Interviewer: What surface does the binder cover on this target, a type 1 periplasmic binding fold superfamily protein from Bacteroidota?

The target sequence is MNKKLNRLLVIGLVAASVITACKKDKDLVPVPQPVENEPEVITTMKLMFVDSSNASNVYYATFRDPDGDGGTSFDIFDTIILQPNKTWYTSILLLNETVSPIDTVSNDVLEEANDHKFCFTPAGVSATVQITDLDGNGLPVGLQSKWRTSGTGSGTMQVELRHQPGTKDGTCTSGETDISVVFPTKIQ

The starting minibinder is DDDDGYLEEDQMIMLVRFLGEVESNPKVTKEEVKEGIKELTKDYDPETRKKLYKLFLKLASKILEER

The predicted pose of the binder on its target:
Amino acid sequence: MNKKLNRLLVIGLVAASVITACKKDKDLVPVPQPVENEPEVITTMKLMFVDSSNASNVYYATFRDPDGDGGTSFDIFDTIILQPNKTWYTSILLLNETVSPIDTVSNDVLEEANDHKFCFTPAGVSATVQITDLDGNGLPVGLQSKWRTSGTGSGTMQVELRHQPGTKDGTCTSGETDISVVFPTKIQ
Amino acid sequence: DDDDGYLEEDQMIMLVRFLGEVESNPKVTKEEVKEGIKELTKDYDPETRKKLYKLFLKLASKILEER
Repeated sequence: MNKKLNRLLVIGLVAASVITACKKDKDLVPVPQPVENEPEVITTMKLMFVDSSNASNVYYATFRDPDGDGGTSFDIFDTIILQPNKTWYTSILLLNETVSPIDTVSNDVLEEANDHKFCFTPAGVSATVQITDLDGNGLPVGLQSKWRTSGTGSGTMQVELRHQPGTKDGTCTSGETDISVVFPTKIQ
Repeated sequence: DDDDGYLEEDQMIMLVRFLGEVESNPKVTKEEVKEGIKELTKDYDPETRKKLYKLFLKLASKILEER
């Protein structure tokens, strides 16, 4: 691990820990977590793409379904739009917006990295994905990845988070799906 | 020109991780972002530090504005 990244993480974690340390005072206010069968509530998946040849060239694609109640609520469902013949450094943000304060679920995935894996399935587009972050056992997680876009075209990219406690082996064959989004995708 | 978006691979990985940390921490302040960038880049030569600070702060500031 790069020492500079580790020092930033310590500084950022210390700032976040100070913010999180405010919840020590909230130990006097029990926060019931009623769930033994912990399906993650994930309302939002936001992808960030940074062009490897120009870090100022940044794209986002968001899926947002705030309650999943099937009503007339407005949802966000972006098309992934990327240029051809590029490598992209990509990250995934997951949120639960049904609670206050909003829960950043991707932080929980990072803390439980040994039990989680993202799976990426392109269809109809010339894109490949290489996961670049590893868990404590050296197996891929997928909160960070490199995408390679080749030729132009339209299709989809399925982005799935799987929960694989006790069965994680680097493949996408075991476990349960926490969220799956099939993004419309254009390389143009 | 100073809007050079080309980074070496380790600097690009560092940027993406940093922006992810900013995005995942809704309470982070602009001052904390500035200090984080300085600490992250402190071992580079002065010209590289200035380039990275300018670029990282520009991109992180866009994230803060969206809040």

Designer: Its first helix lies across the target's strands at M48, V50 and Y89, flanked by K46 and K146. Its opening loop meets the target's loop around A55, and it also touches the target's N-terminal region. Structures and outcomes here are all computed predictions, not assay measurements.

Interviewer: What comes of the binder mutations E23R, S24K and E32M?

Designer: They underperform badly in silico, with no reliable placement of the binder. The parent, our best design so far, pairs E23 with the target's K46. Two new positive charges nearby may repel that lysine, though no mutation is isolated.

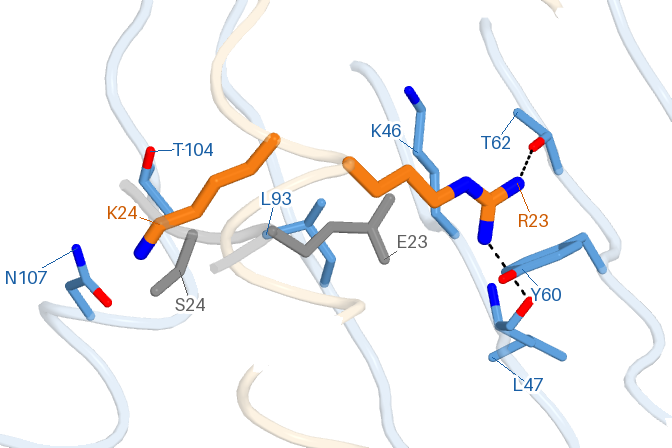
E23R and S24K near the target's K46, L93 and T104, with old side chains gray, new ones orange and target residues blue. Dashes in these pictures mark polar contacts in a single prediction; a bond that most other predictions lack is treated as absent in the text.

Interviewer: And I63F, in the third helix?

Designer: The calculation disfavors it. Phenylalanine rests against the target's Y60, which isoleucine only grazes, but the binder shifts and its E9 loses a hydrogen bond to the target's Y89. That may be a poor trade.

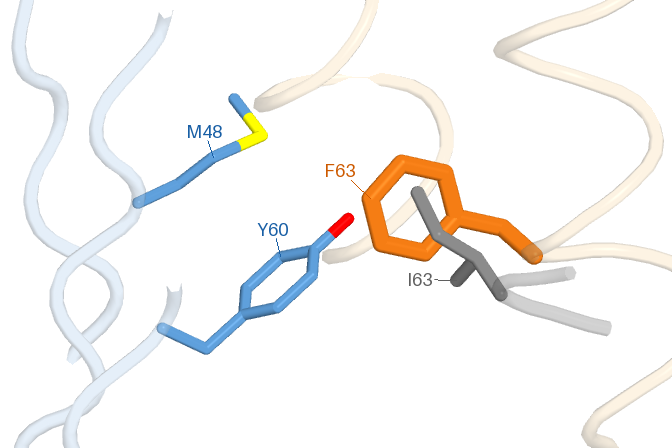
I63F with the target's M48 and Y60.

Interviewer: What about D3F, E9N and L40F?

Designer: This step is strongly disfavored. N9 still hydrogen-bonds to the target's Y89 but, being neutral, loses the salt bridge to K146. F40 gives up leucine's contacts with the target's K4 and L5, and F3 adds little. Any of these could contribute.

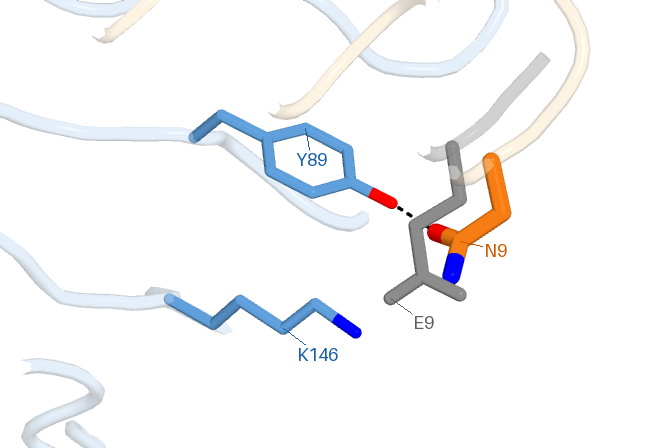
E9N with the target's Y89 and K146.

Interviewer: How do L15W, E32W and L40M fare?

Designer: They underperform by a wide margin, and the complex becomes uncertain. The binder's L15 only brushes the target's V50 and A55, so tryptophan may be too bulky there, but the contacts don't establish a cause.

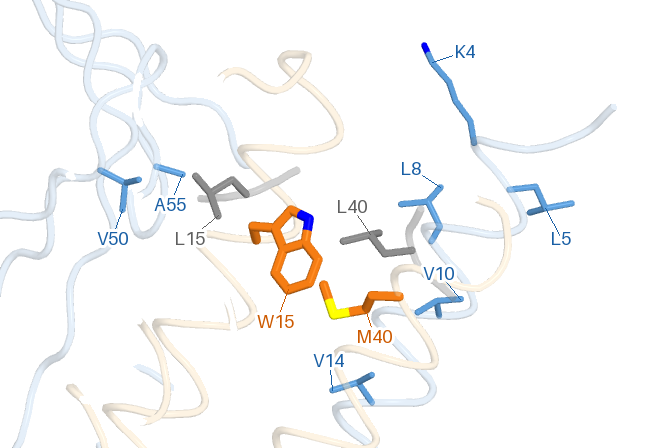
L40M and L15W with the target's K4, L5, V50 and A55.

Interviewer: And G5N, in the opening loop?

Designer: It outperforms the parent in silico and is carried forward. Glycine offers only a backbone hydrogen bond to the target's A55. Asparagine keeps that, lies against the target's N54 and hydrogen-bonds to N54 and S56. A polar side chain seems to suit this polar loop, and the binder settles differently.

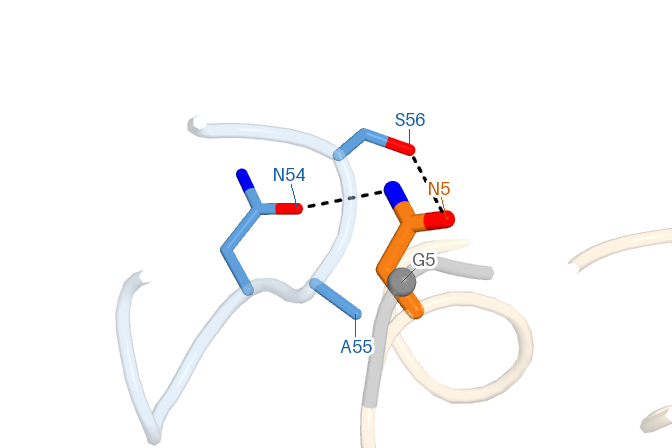
G5N with the target's N54, A55 and S56.

Interviewer: What does E39D do?

Designer: The calculation rates it about level, so the parent stays. In the parent's shifted arrangement, this second-helix position has no lasting target contact, and the shorter acid finds none either.

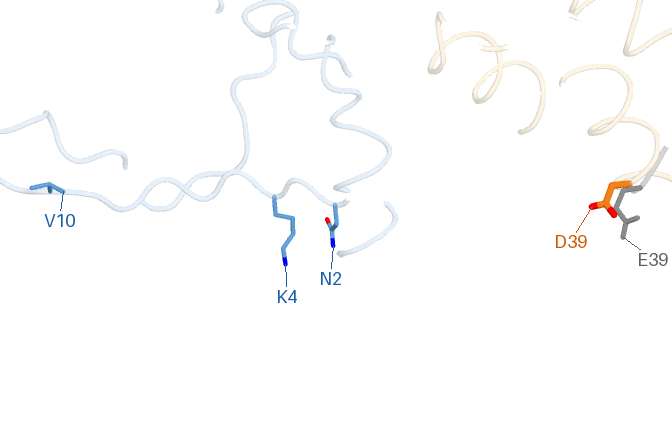
E39D with the target's N2, K4 and V10.

Interviewer: What about V16R, R17A and L19Y?

Designer: They are heavily disfavored, leaving no dependable arrangement. In the parent, V16 sits against the target's V50 and Y89, R17 against Q144, and L19 against M48. A long, charged arginine and a bulky tyrosine may fit those greasy spots poorly, while alanine lacks R17's reach.

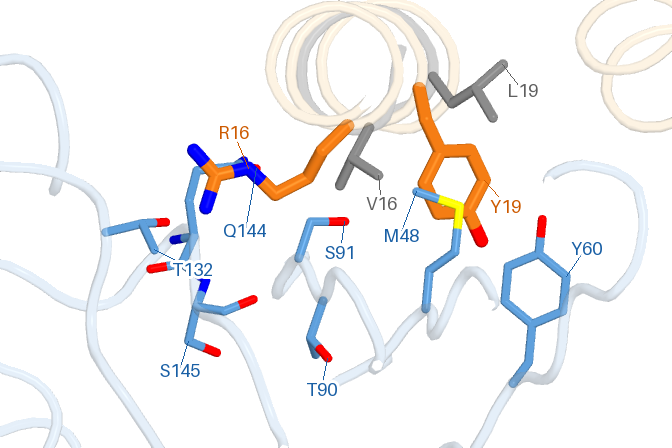
V16R and L19Y, laid onto the parent's pose, with the target's M48, Y60, S91 and Q144.

Interviewer: And N5H, E21Q and L40A?

Designer: The calculation favors this set, which becomes the parent. H5 keeps asparagine's hydrogen bonds and also leans on the target's S56. Q21 meets the target's L9, where a neutral side chain may sit more comfortably, and A40 just grazes L5. The binder's V16 gains the target's T90 while M12 loses A55. No single mutation can take the credit.

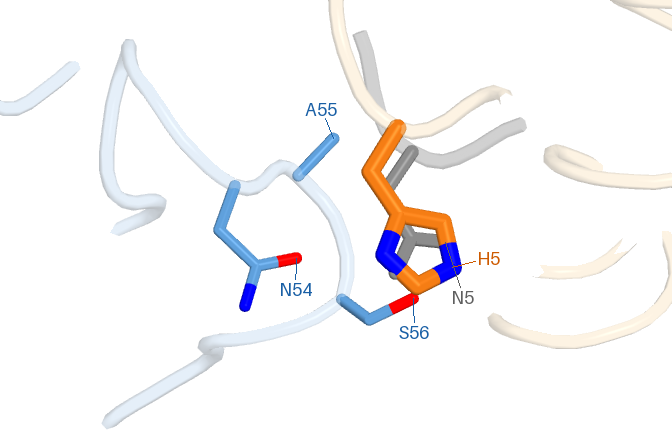
N5H with the target's N54, A55 and S56.

Interviewer: How does V22Q do?

Designer: It underperforms sharply. Neither residue holds a target contact, so the contacts don't explain it. The binder shifts, perhaps because a polar side chain disturbs its own core.

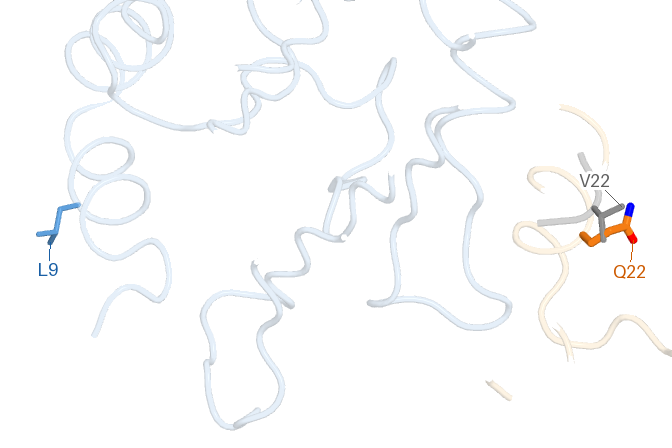
V22Q with the target's L9.

Interviewer: What about L7M, L15V and K58H?

Designer: Together they are strongly disfavored. M7 loses leucine's contact with the target's A55, V15 no longer reaches the target, and H58, like lysine, only skims S56. The binder's H5 also loses its backbone bond to A55 and its snug fit against S56. Although the binder's L55 now meets A55, the hold on that loop appears looser.

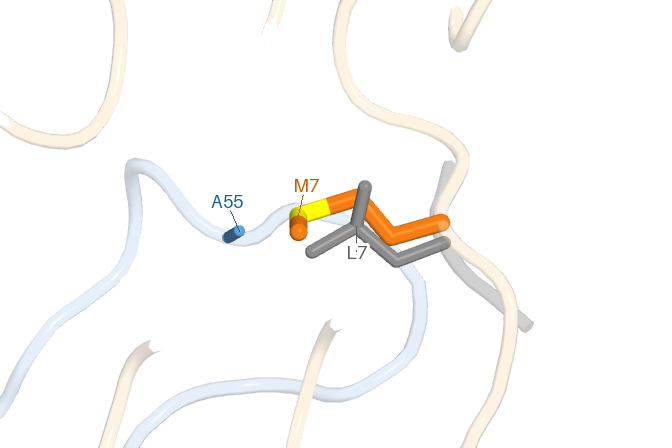
L7M with the target's A55.

Interviewer: And F18Y, G20R and D43Y?

Designer: They underperform greatly in silico. Neither tyrosine engages the target. R20 presses against the target's S91, while the binder's V16 loses T90 and R17 loses Q144, though M12 regains A55. Arginine may push the helix aside where glycine lets it lie close, but this isn't tested alone.

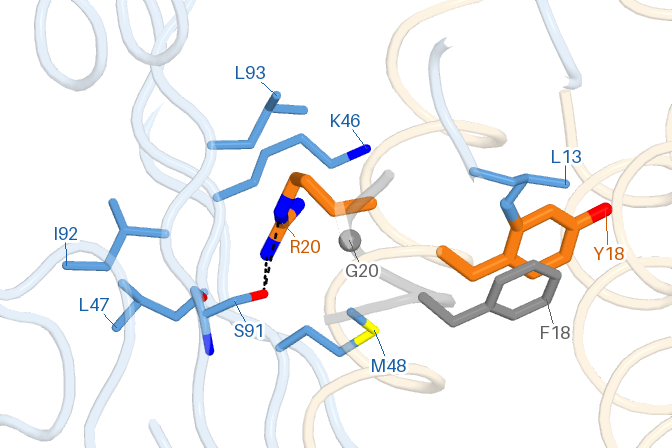
G20R and F18Y with the target's L13, M48, S91 and L93.

Interviewer: What happens with E9W?

Designer: The calculation strongly disfavors it and cannot place the binder reliably. Glutamate hydrogen-bonds to the target's Y89 and pairs with K146. Tryptophan is large and uncharged, so it probably forfeits this polar anchor and may crowd the site.

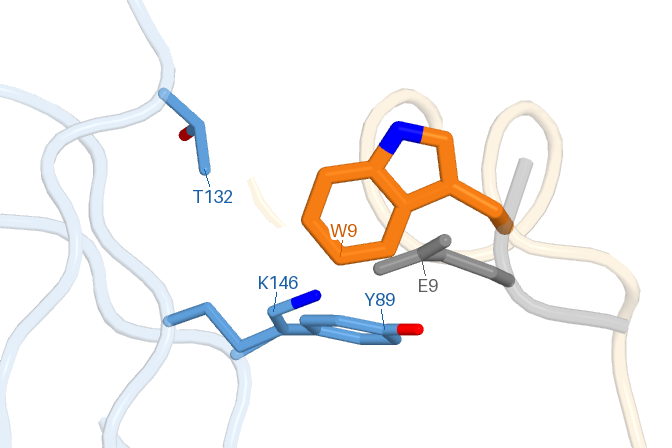
E9W with the target's Y89, T132 and K146.

Interviewer: What about Y6L, E9D and M12F?

Designer: This combination outperforms the parent and replaces it. L6 reaches the target's S53, where tyrosine has no stable contact. D9, though shorter, keeps the Y89 hydrogen bond and K146 salt bridge. F12 extends methionine's contacts with the target's V50 and Y89 to S52 and A55, plausibly filling that hydrophobic patch better. The binder's L59 gains the target's S56 and V58, while H5 eases off S56. The gain belongs to the set.

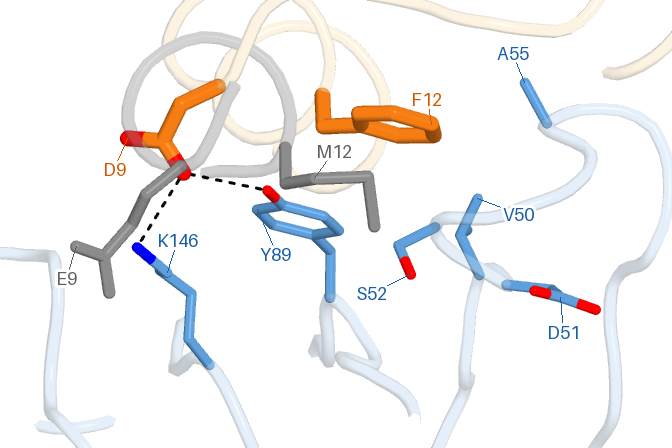
M12F and E9D with the target's V50, S52, A55, Y89 and K146.

Interviewer: And F12Y, I13E and S24H?

Designer: They underperform by a large margin, despite new hydrogen bonds from Y12 to the target's S52 backbone and from H24 to S106. E13 loses isoleucine's contact with the target's T132 and puts a charge against Y89, and the binder's L59 leaves S56. Burying polar groups may cost more than the new bonds return.

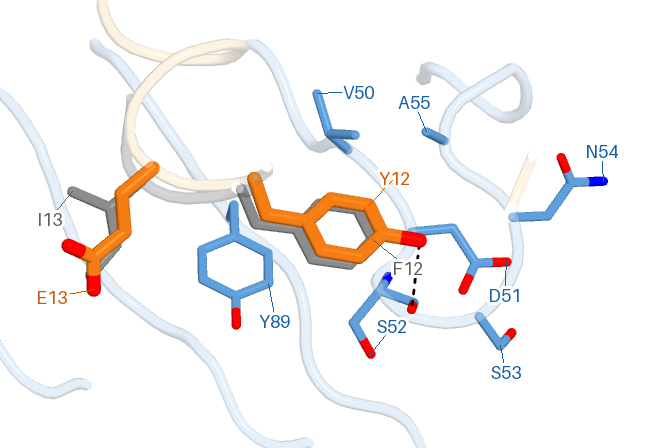
F12Y and I13E with the target's V50, S52, A55 and Y89.

Interviewer: How does E23D fare?

Designer: It is disfavored by the calculation. Aspartate keeps the salt bridge to the target's K46 but loses glutamate's contacts with M48 and L93, and the binder shifts, its S24 gaining a backbone bond to the target's T104. Length seems to matter here as well as charge.

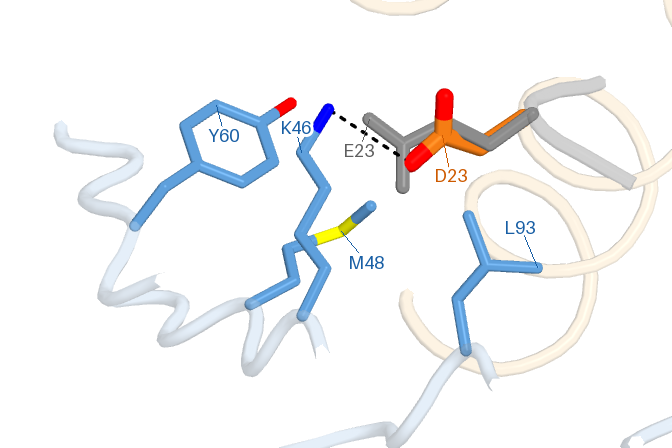
E23D with the target's K46, M48 and L93.

Interviewer: What about V16Y, E23D and A40M?

Designer: That step underperforms severely, with no trustworthy complex. E23D is already unfavorable alone, and A40 hardly touches the target. V16 nestles among the target's V50, Y89, T90 and S91, where tyrosine, like arginine earlier, may be too large.

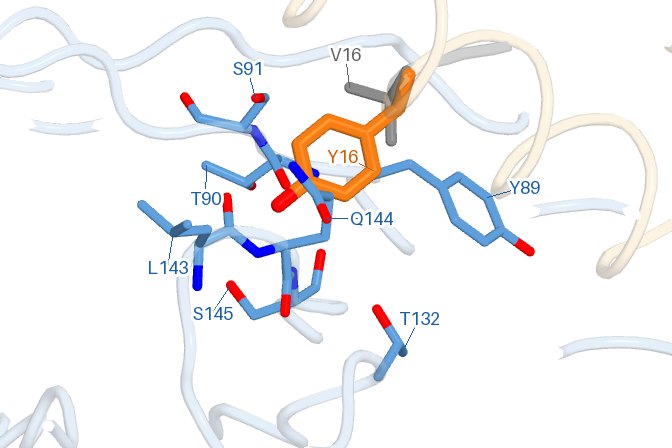
V16Y, laid onto the parent's pose, with the target's Y89, T90 and S91.

Interviewer: And K58V?

Designer: It comes out about even in silico, and the parent stays. Lysine only brushes the target's S56 and valine doesn't engage the target, so little seems to be at stake.

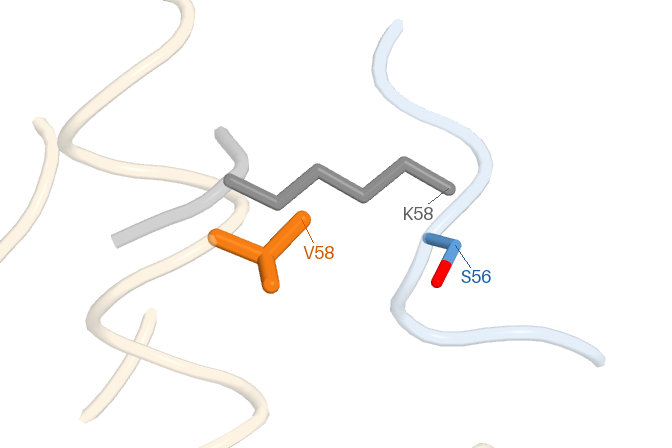
K58V with the target's S56.

Interviewer: Which design is best overall?

Designer: The one carrying G5H, Y6L, E9D, M12F, E21Q and L40A. It far outperforms the start in silico, with a confidently predicted interface.

Its sequence is DDDDHLLEDDQFIMLVRFLGQVESNPKVTKEEVKEGIKEATKDYDPETRKKLYKLFLKLASKILEER

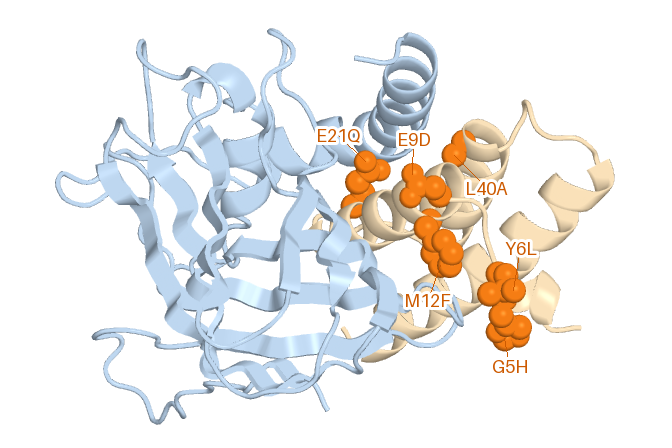
The whole final complex, with the target pale blue, the binder pale orange and side chains that differ from the start as orange spheres.

Interviewer: So what does this target want from a binder?

Designer: The predictions favor a polar residue at binder position 5, asparagine or histidine, bonding to the target's loop around N54, with leucines at 6 and 7 against S53 and A55. Along the first helix, they favor hydrophobic F12, I13, a compact V16 and L19 over the target's V50, Y89 and M48, with R17 reaching Q144, though these are only varied in combinations. Acids flank that patch: either length serves at binder position 9 for the target's Y89 and K146, while glutamate beats aspartate at 23 for K46, M48 and L93.

They disfavor tryptophan at binder position 9, glutamine at 22 and phenylalanine at 63. Combinations that remove either acid, enlarge 16 or 20, or make the hydrophobic center more polar also fare poorly, even when they add contacts.